Mutations in a minibinder against a DUF3244 domain-containing protein

A tryptophan, set beside a proline in a short helix, marks one edge of the binding site on this DUF3244 domain-containing protein from a Chitinophagales bacterium. The rest of the site consists of strands and loops that mix phenylalanines and other nonpolar residues with aspartates, serines and asparagines. All structures and effects described here come from a structural model, so they are plausible predictions that no experiment has checked.

Target: MKFFSTLCALFLSVLFSRAQTKILDSFIDWPSGNLTVFLSDSLPVQSVQILIGSAPDSSDLSNQTFSLGTNLTEADNMLILPIGSFSHGDYYMDILVTVEGNTVAEMEYKATYSN

Starting binder, 83 residues: DDDDKNKKHFVIVKFEEDHGWAYEYDKDVTGKVKVTVNVNGIDVDVEIEVKSSDDVEVKYDEDDLKKLEKKGIEPSVKVLEVN

Modelled complex:
């Protein structure tokens, strides 16, 4: 059986606010321990803070900050951040991106590493 | 006008809401790219074909797709156009 993905158009994308960076999507490659964060622009990112909790509104499992000049190499629409290895389970992610000029973009979601 | 021509295009293939893989493509270059993505221990062969500026098709190996279906995983595709 052949499976087609027919995504042709996009967009919908209504980027009304070009002056403010937004997180468009985020996801994890569990085997590599890399978190991907997609941004609405390629402005310089000063830092990305990743909070990982075992329950909503918690950060008991991880609290990492990636900073420009140490862990971030250059601005791009796609950030790949090595957050480390996790066992199978449910996690509550909170991602905070600080861009030059003090704008903070945030995304929260539940992530599941299934068996 | 000319700024619209400098936008980047990405195709994101998701296997669960939180597990995905992304590929940047040039909207003006047609062709096929093949990649293997590990999803919960399953190596899934993915073929991405750019047919035109707005027509990107993603295909999965049929046997790999059956393995995903047995685990209740249905892949999805999202295309992003960003500055």
């Amino acid at each position: 059986m052949k499976f087609f993905s027919t995504l042709c158009a996009l967009f919908l994308s209504v980027l009304f606010s070009r002056a403010q960076t937004k997180i468009l999507d985020s996801f994890i490659d569990w085997p590599s321990g890399n978190l991907t964060v997609f941004l609405s622009d390629s402005l310089p990112v000063q830092s990305v803070q990743i909070l990982i909790g075992s329950a909503p509104d918690s950060s008991d499992l991880s609290n990492q900050t990636f900073s420009l000049g140490t862990n971030l190499t250059e601005a791009d629409n796609m950030l790949i951040l090595p957050i480390g290895s996790f066992s199978h389970g449910d996690y509550y992610m909170d991602i905070l991106v600080t861009v030059e000029g003090n704008t903070v973009a945030e995304m929260e979601y539940k992530a599941t590493y299934s068996n | 006008d000319d700024d619209d021509k400098n936008k980047k295009h990405f195709v994101i293939v998701k296997f669960e809401e939180d597990h995905g893989w992304a590929y940047e493509y040039d909207k003006d270059v047609t062709g096929k790219v093949k990649v293997t993505v590990n999803v919960n221990g399953i190596d899934v062969d993915v073929e991405i074909e750019v047919k035109s500026s707005d027509d990107v098709e993603v295909k999965y190996d049929e046997d790999d797709l059956k393995k995903l279906e047995k685990k209740g995983i249905e892949p999805s595709v999202k295309v992003l156009e960003v500055n």

Each trial mutates the binder and is compared with the baseline, the best design up to that point. Mutations are carried forward only when they produce a new baseline.

Trial 1 puts histidine in place of Phe10, which lies on the binder's first strand and packs against target Phe38 and Met78. The mutation is predicted to be very harmful, and the model cannot place the binder reliably. Histidine's smaller, polar ring probably makes a poor partner for these nonpolar side chains.

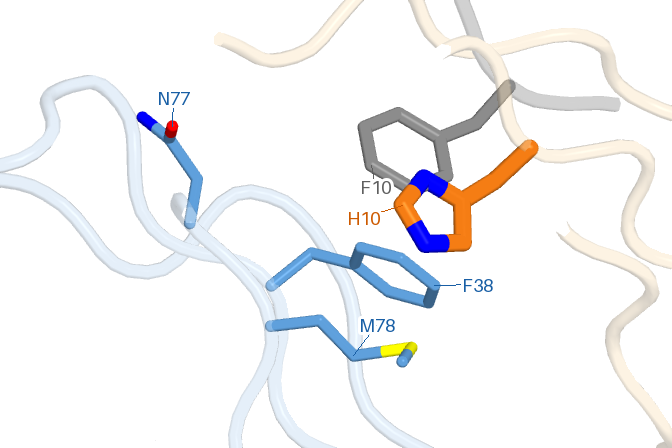
Histidine (orange) in place of binder Phe10 (gray), with target Phe38, Asn77 and Met78 (blue). These views use one predicted model apiece and draw its polar contacts as dashes; the text goes by what most predictions agree on, which may be fewer bonds.

Trial 2 combines alanine in place of Asn40, a loop residue resting on target Ser114, with glutamate in place of Asp54, a loop residue with no lasting target contact. Predicted binding is about the same. Ala40 still touches target Ser114 and Glu54 finds no partner, suggesting that this contact does not need an amide.

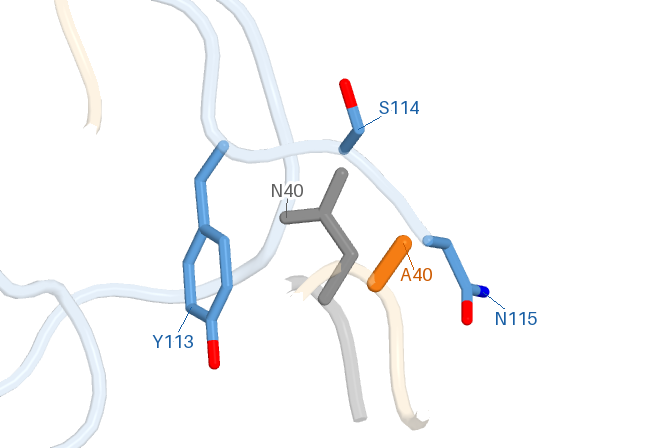
Alanine in place of binder Asn40, with target Tyr113, Ser114 and Asn115.

Trial 3 places isoleucine in place of Gly20, which only grazes target Phe27 and Ile28 from the second strand. Predicted binding is far weaker, and no dependable pose emerges. A bulky side chain here may hold the strand away from the target.

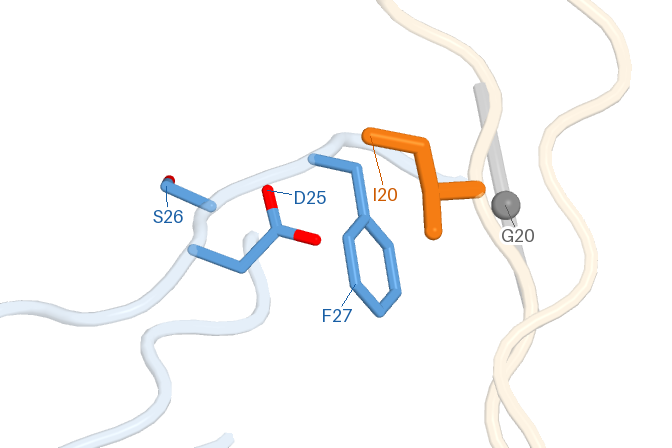
Isoleucine in place of binder Gly20, overlaid on the earlier pose, with target Asp25, Ser26 and Phe27.

Trial 4 tests tyrosine in place of Glu16, a loop residue hydrogen-bonded to target Ser114. The change is predicted to be neutral. Tyr16 packs against the same serine, and binder Asn40 gains contact with target Asn115. The hydrogen bond appears replaceable by packing.

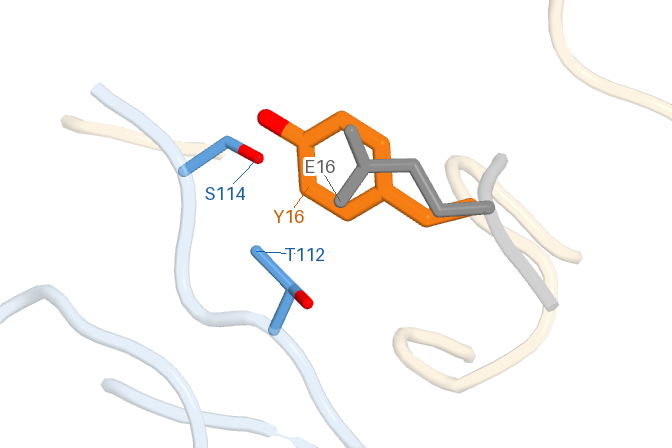
Tyrosine in place of binder Glu16, with target Thr112 and Ser114.

Trial 5 pairs aspartate in place of Lys7, a loop residue without a steady partner, with methionine in place of Ile12, which packs from the first strand against target Phe27 and Phe38. Together they are predicted to impair binding, and the pose becomes uncertain. Flexible methionine may fit the rings less snugly than branched isoleucine, though the charge reversal could also contribute.

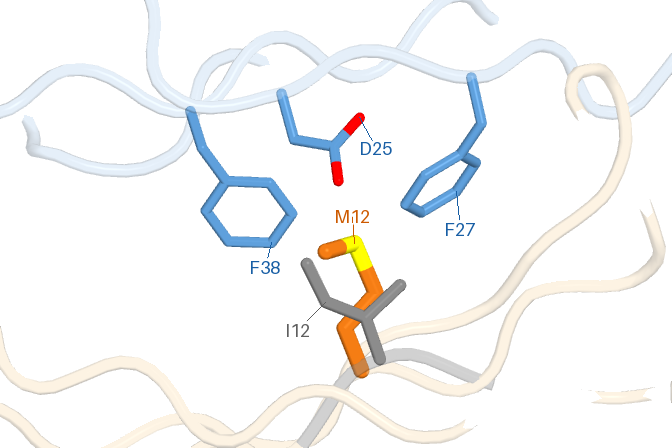
Methionine in place of binder Ile12, with target Asp25, Phe27 and Phe38.

Trial 6 has aspartate in place of Ile12 alone, at the same contact with target Phe27 and Phe38. This is predicted to be strongly deleterious, leaving no reliable pose. A carboxylate is probably costly to bury against aromatic rings, particularly near the negative charge of target Asp25.

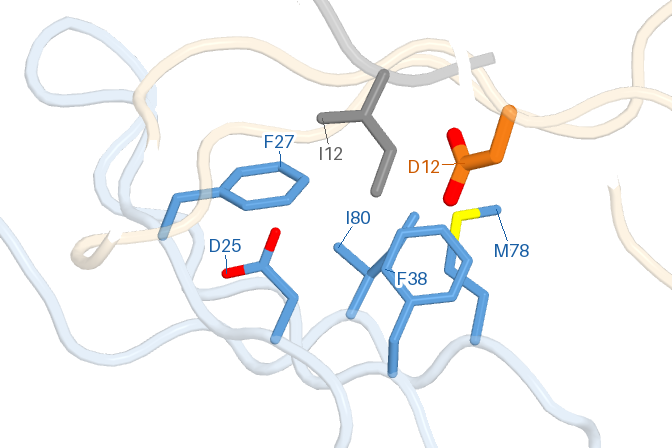
Aspartate in place of binder Ile12, overlaid on the earlier pose, with target Asp25, Phe27 and Phe38.

Trial 7 introduces glycine in place of Glu74, in a loop that makes no steady contact at this position. The mutation is predicted to be harmless but no help. Gly74 is likewise unengaged. Elsewhere, binder Trp21 packs against and hydrogen-bonds to target Asp29, apparently without net benefit.

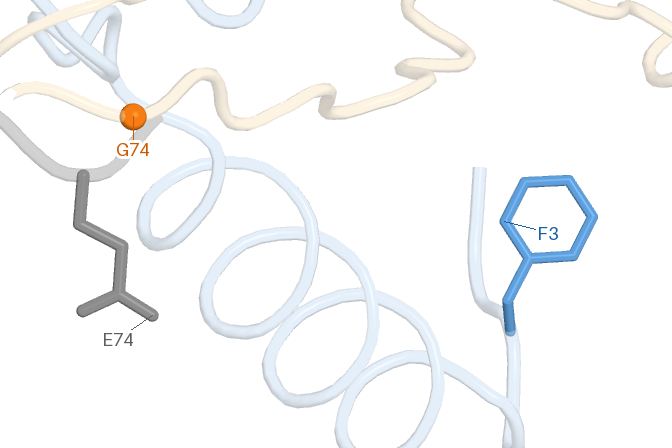
Glycine in place of binder Glu74, with target Phe3.

Trial 8 uses glutamine in place of Glu62, a helix residue with no regular target partner. Predicted binding hardly changes. Gln62 also stays out of the interface, so the lost charge probably matters little.

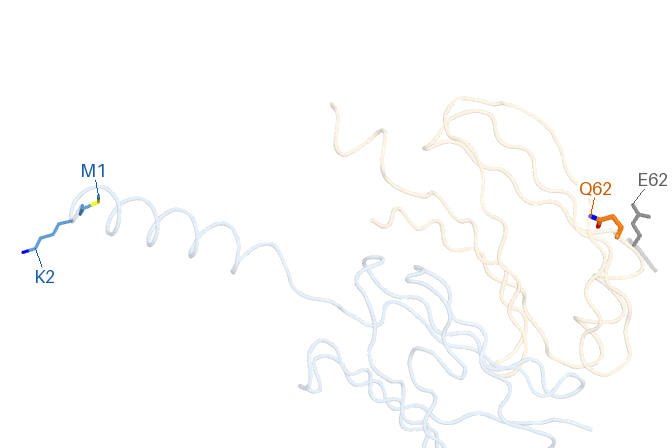
Glutamine in place of binder Glu62, with target Met1 and Lys2.

Trial 9 puts methionine in place of Lys14, a first-strand residue that forms a salt bridge with target Asp25 and lies against target Phe27. The model predicts much weaker binding and settles on no clear pose. Methionine could mimic the lysine's hydrocarbon stem but lacks its charge, which points to the salt bridge as the important loss.

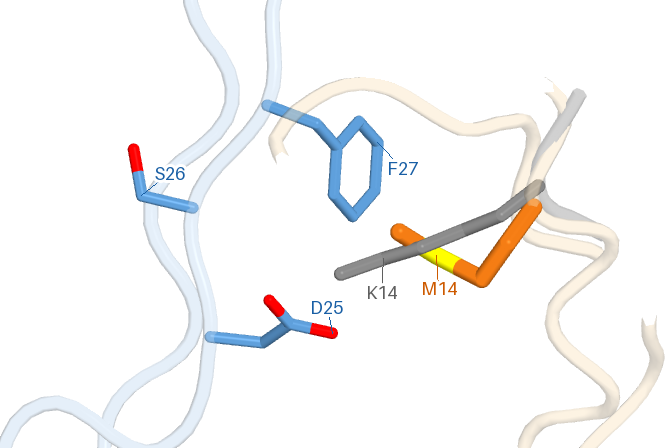
Methionine in place of binder Lys14, overlaid on the earlier pose, with target Asp25, Ser26 and Phe27.

Trial 10 tests serine in place of His19, which packs from the second strand against target Trp30. This is predicted to improve binding, and the design becomes the baseline. Ser19 only brushes target Ile28 and Trp30, while the binder's terminal Asn83 gains a backbone hydrogen bond with target Ser42. The smaller residue may let the binder settle differently, although the local contacts do not explain the gain.

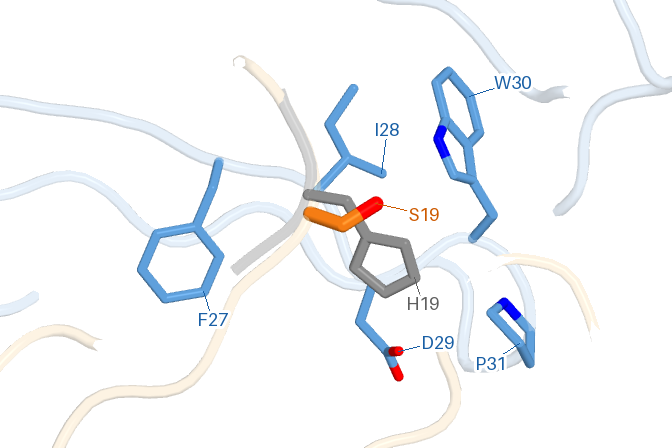
Serine in place of binder His19, with target Ile28, Asp29 and Trp30.

Trial 11 combines phenylalanine in place of His9, on the first strand, with glycine in place of Glu17, in the following loop. Neither original residue holds a steady target contact. Predicted binding is stronger, so both mutations join Ser19 in the baseline. Phe9 remains unengaged, whereas Gly17 forms a backbone hydrogen bond with target Ser114. Binder Lys8 gains a hydrogen bond to target Asn77, and binder Lys14 gains one to the backbone of target Ser26. Binder Ala22 and Asn38 lose contact with target Phe27 and Pro31, respectively. Glycine's flexibility may permit the new backbone pairing, but this trial cannot divide the credit.

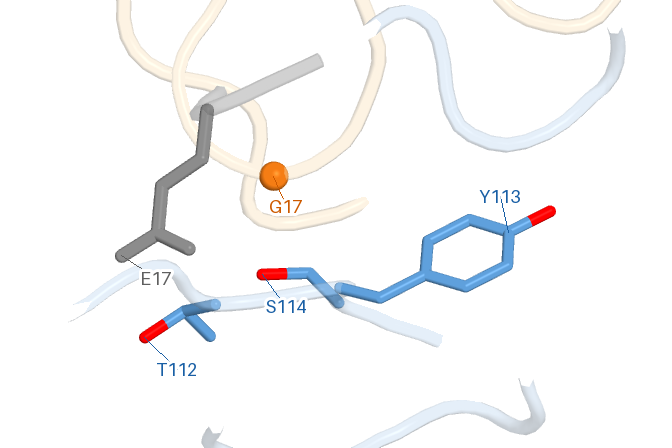
Glycine in place of binder Glu17, with the old binder overlaid on the new pose beside target Thr112, Tyr113 and Ser114.

Trial 12 brings together tyrosine in place of Phe10, now touching target Phe38, Asn77 and Met78, and valine in place of Lys14, which engages target Asp25, Ser26 and Phe27. The pair is predicted to be highly deleterious, with no trustworthy pose. Losing the salt bridge could suffice, as in trial 9, so the effect of tyrosine's hydroxyl is unknown.

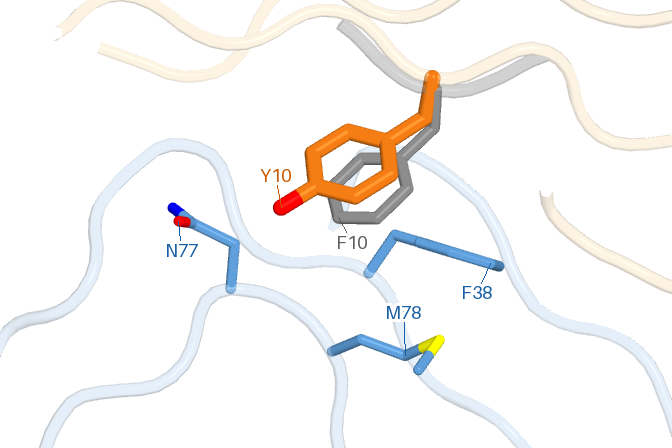
Tyrosine in place of binder Phe10, overlaid on the earlier pose, with target Phe38, Asn77 and Met78.

Trial 13 has serine in place of Ile12, which in this baseline packs against target Asp25, Phe27 and Phe38. Predicted binding is much weaker. Ser12 hydrogen-bonds to target Asp25 but leaves both rings, and binder Lys14 loses its bond to target Ser26. New packing elsewhere, including binder Leu80 on target Asp25, does not compensate. As with aspartate, a small polar residue probably leaves the aromatic surface poorly covered.

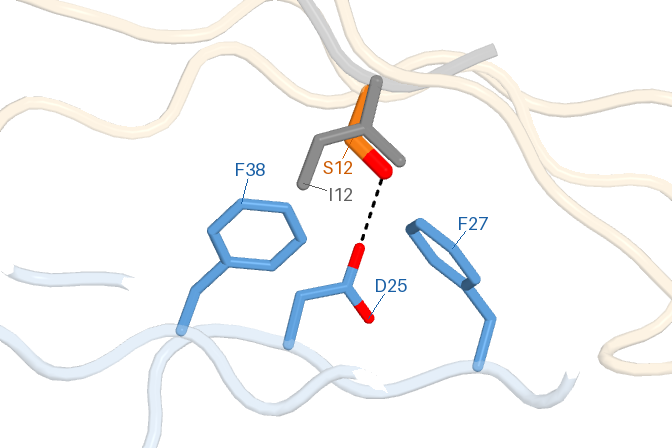
Serine in place of binder Ile12, with target Asp25, Phe27 and Phe38.

Trial 14 tests leucine in place of Phe10, against target Phe38, Asn77 and Met78. It is predicted to impair binding severely. Leu10 reaches only target Phe38. Binder Lys8, Ile12 and Leu80 lose their respective contacts with target Asn77, Asp25 and Phe38, and binder Glu24 comes near the like-charged target Asp76. Together with histidine, this suggests that the position needs both the breadth and the nonpolar character of a phenyl ring.

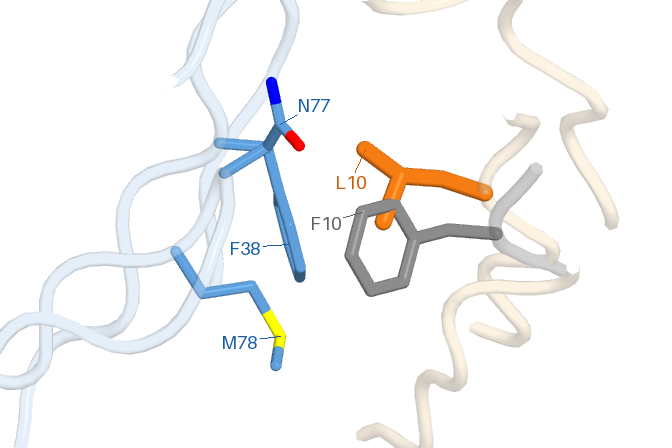
Leucine in place of binder Phe10, with target Phe38, Asn77 and Met78.

Trial 15 again uses leucine in place of Phe10 at that patch, adding valine in place of Trp21, a second-strand residue that skims target Phe27. The combination is predicted to be very harmful. Leu10 touches target Phe38 and Met78, and Val21 still only skims the target. The same three neighboring contacts are lost, and binder Glu24 again approaches target Asp76, although it now hydrogen-bonds to the backbone of target Asn77. Leucine alone could account for the result.

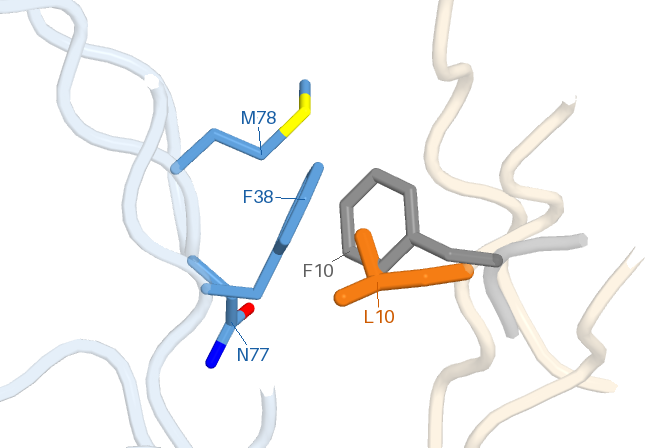
Leucine in place of binder Phe10 in the double mutant, with target Phe38, Asn77 and Met78.

Trial 16 couples methionine in place of Gly20, lightly touching target Phe27 and Ile28, with leucine in place of Val82, which rests on target Asn77 from the sixth strand. Predicted binding is far weaker. Met20 packs against target Phe27, Thr36 and Phe38, and Leu82 keeps the existing contact. However, binder Lys8 and Lys14 lose their hydrogen bonds to target Asn77 and Ser26, and binder Ile12 leaves target Asp25. Bulk at position 20 may displace the binder, consistent with trial 3, though Leu82 may share responsibility.

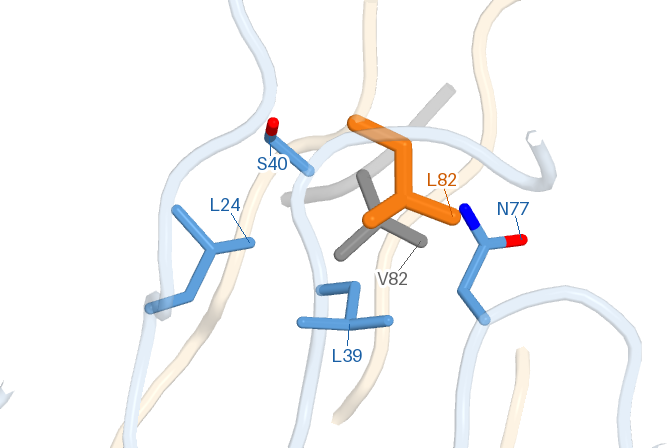
Leucine in place of binder Val82, with target Leu24, Ser40 and Asn77.

Trial 17 restores glutamate in place of Gly17, whose backbone pairs with target Ser114. The reversion is predicted to be harmful. Glu17 makes a backbone hydrogen bond to target Trp30 and packs on target Thr112, but the Ser114 pairing disappears, as do the contacts of binder Ile12 with target Asp25 and binder Lys14 with target Ser26. Since Phe9 is retained, glycine likely contributes to the gain in trial 11.

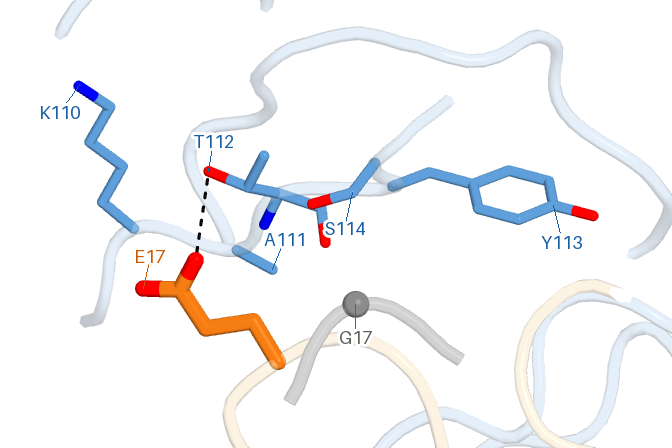
Glutamate in place of binder Gly17, with target Thr112, Tyr113 and Ser114.

Trial 18 puts phenylalanine in place of Gly17, at the same backbone link to target Ser114. The change is predicted to be strongly deleterious, and the binder's placement is unresolved. Both replacements suggest that the loop needs the close approach or backbone freedom that glycine allows.

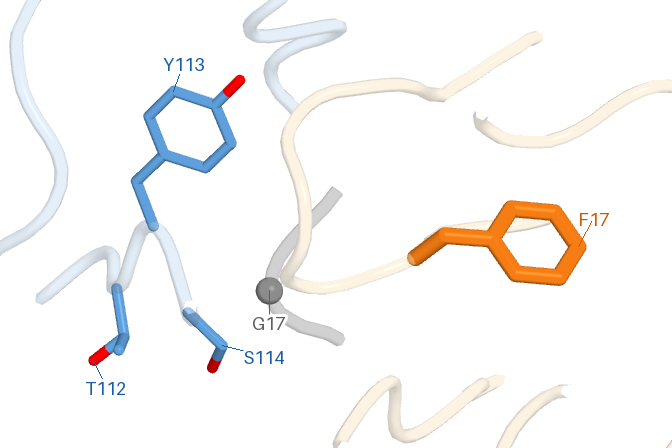
Phenylalanine in place of binder Gly17, overlaid on the earlier pose, with target Thr112, Tyr113 and Ser114.

Trial 19 tests glutamine in place of Asp18, a second-strand residue whose backbone now hydrogen-bonds with that of target Trp30. It is predicted to be highly beneficial and is kept. Gln18 preserves that bond and adds one to the backbone of target Ser114. The longer, neutral amide can donate a hydrogen bond, which aspartate ordinarily cannot, and probably ties these two parts of the site together.

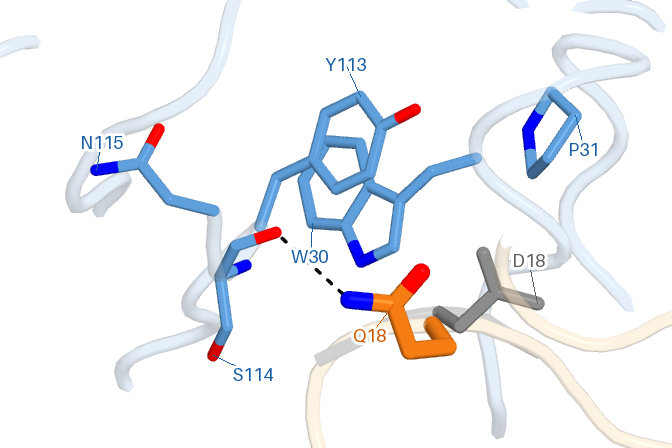
Glutamine in place of binder Asp18, with target Trp30, Ser114 and Asn115.

This design is the best overall. It carries Phe9, Gly17, Gln18 and Ser19, has a confidently modelled interface, and is predicted to bind much more strongly than the starting design.

Final binder: DDDDKNKKFFVIVKFEGQSGWAYEYDKDVTGKVKVTVNVNGIDVDVEIEVKSSDDVEVKYDEDDLKKLEKKGIEPSVKVLEVN

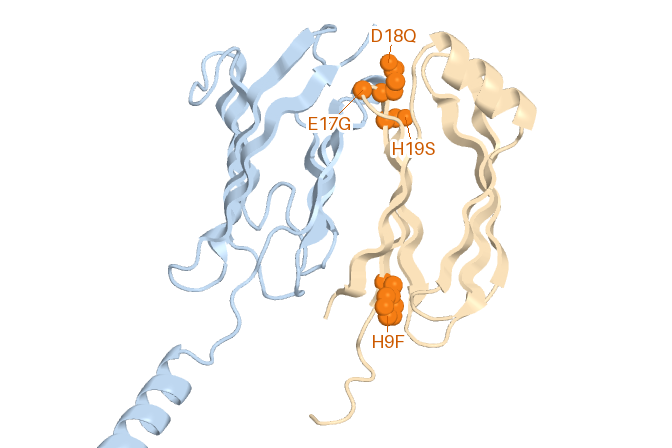
The whole final complex, with the target pale blue, the binder pale orange and side chains that differ from the start as orange spheres.

The predictions favor a binder that covers target Phe27, Phe38 and Met78 with well-fitted nonpolar side chains, namely phenylalanine at binder position 10 and isoleucine at 12, and supplies a positive charge at 14 for target Asp25. Around this core, binder Lys8 and Lys78 pair with target Asp76 and Asp25, while binder Ala22, Leu80 and Val82 add packing, although none of these is tested alone. Near target Trp30 and Ser114, the predictions favor glycine at binder position 17, a hydrogen-bonding glutamine at 18 and a small serine at 19. They argue against smaller or polar residues at 10 and 12, removing the charge at 14, and adding bulk at 17 or 20.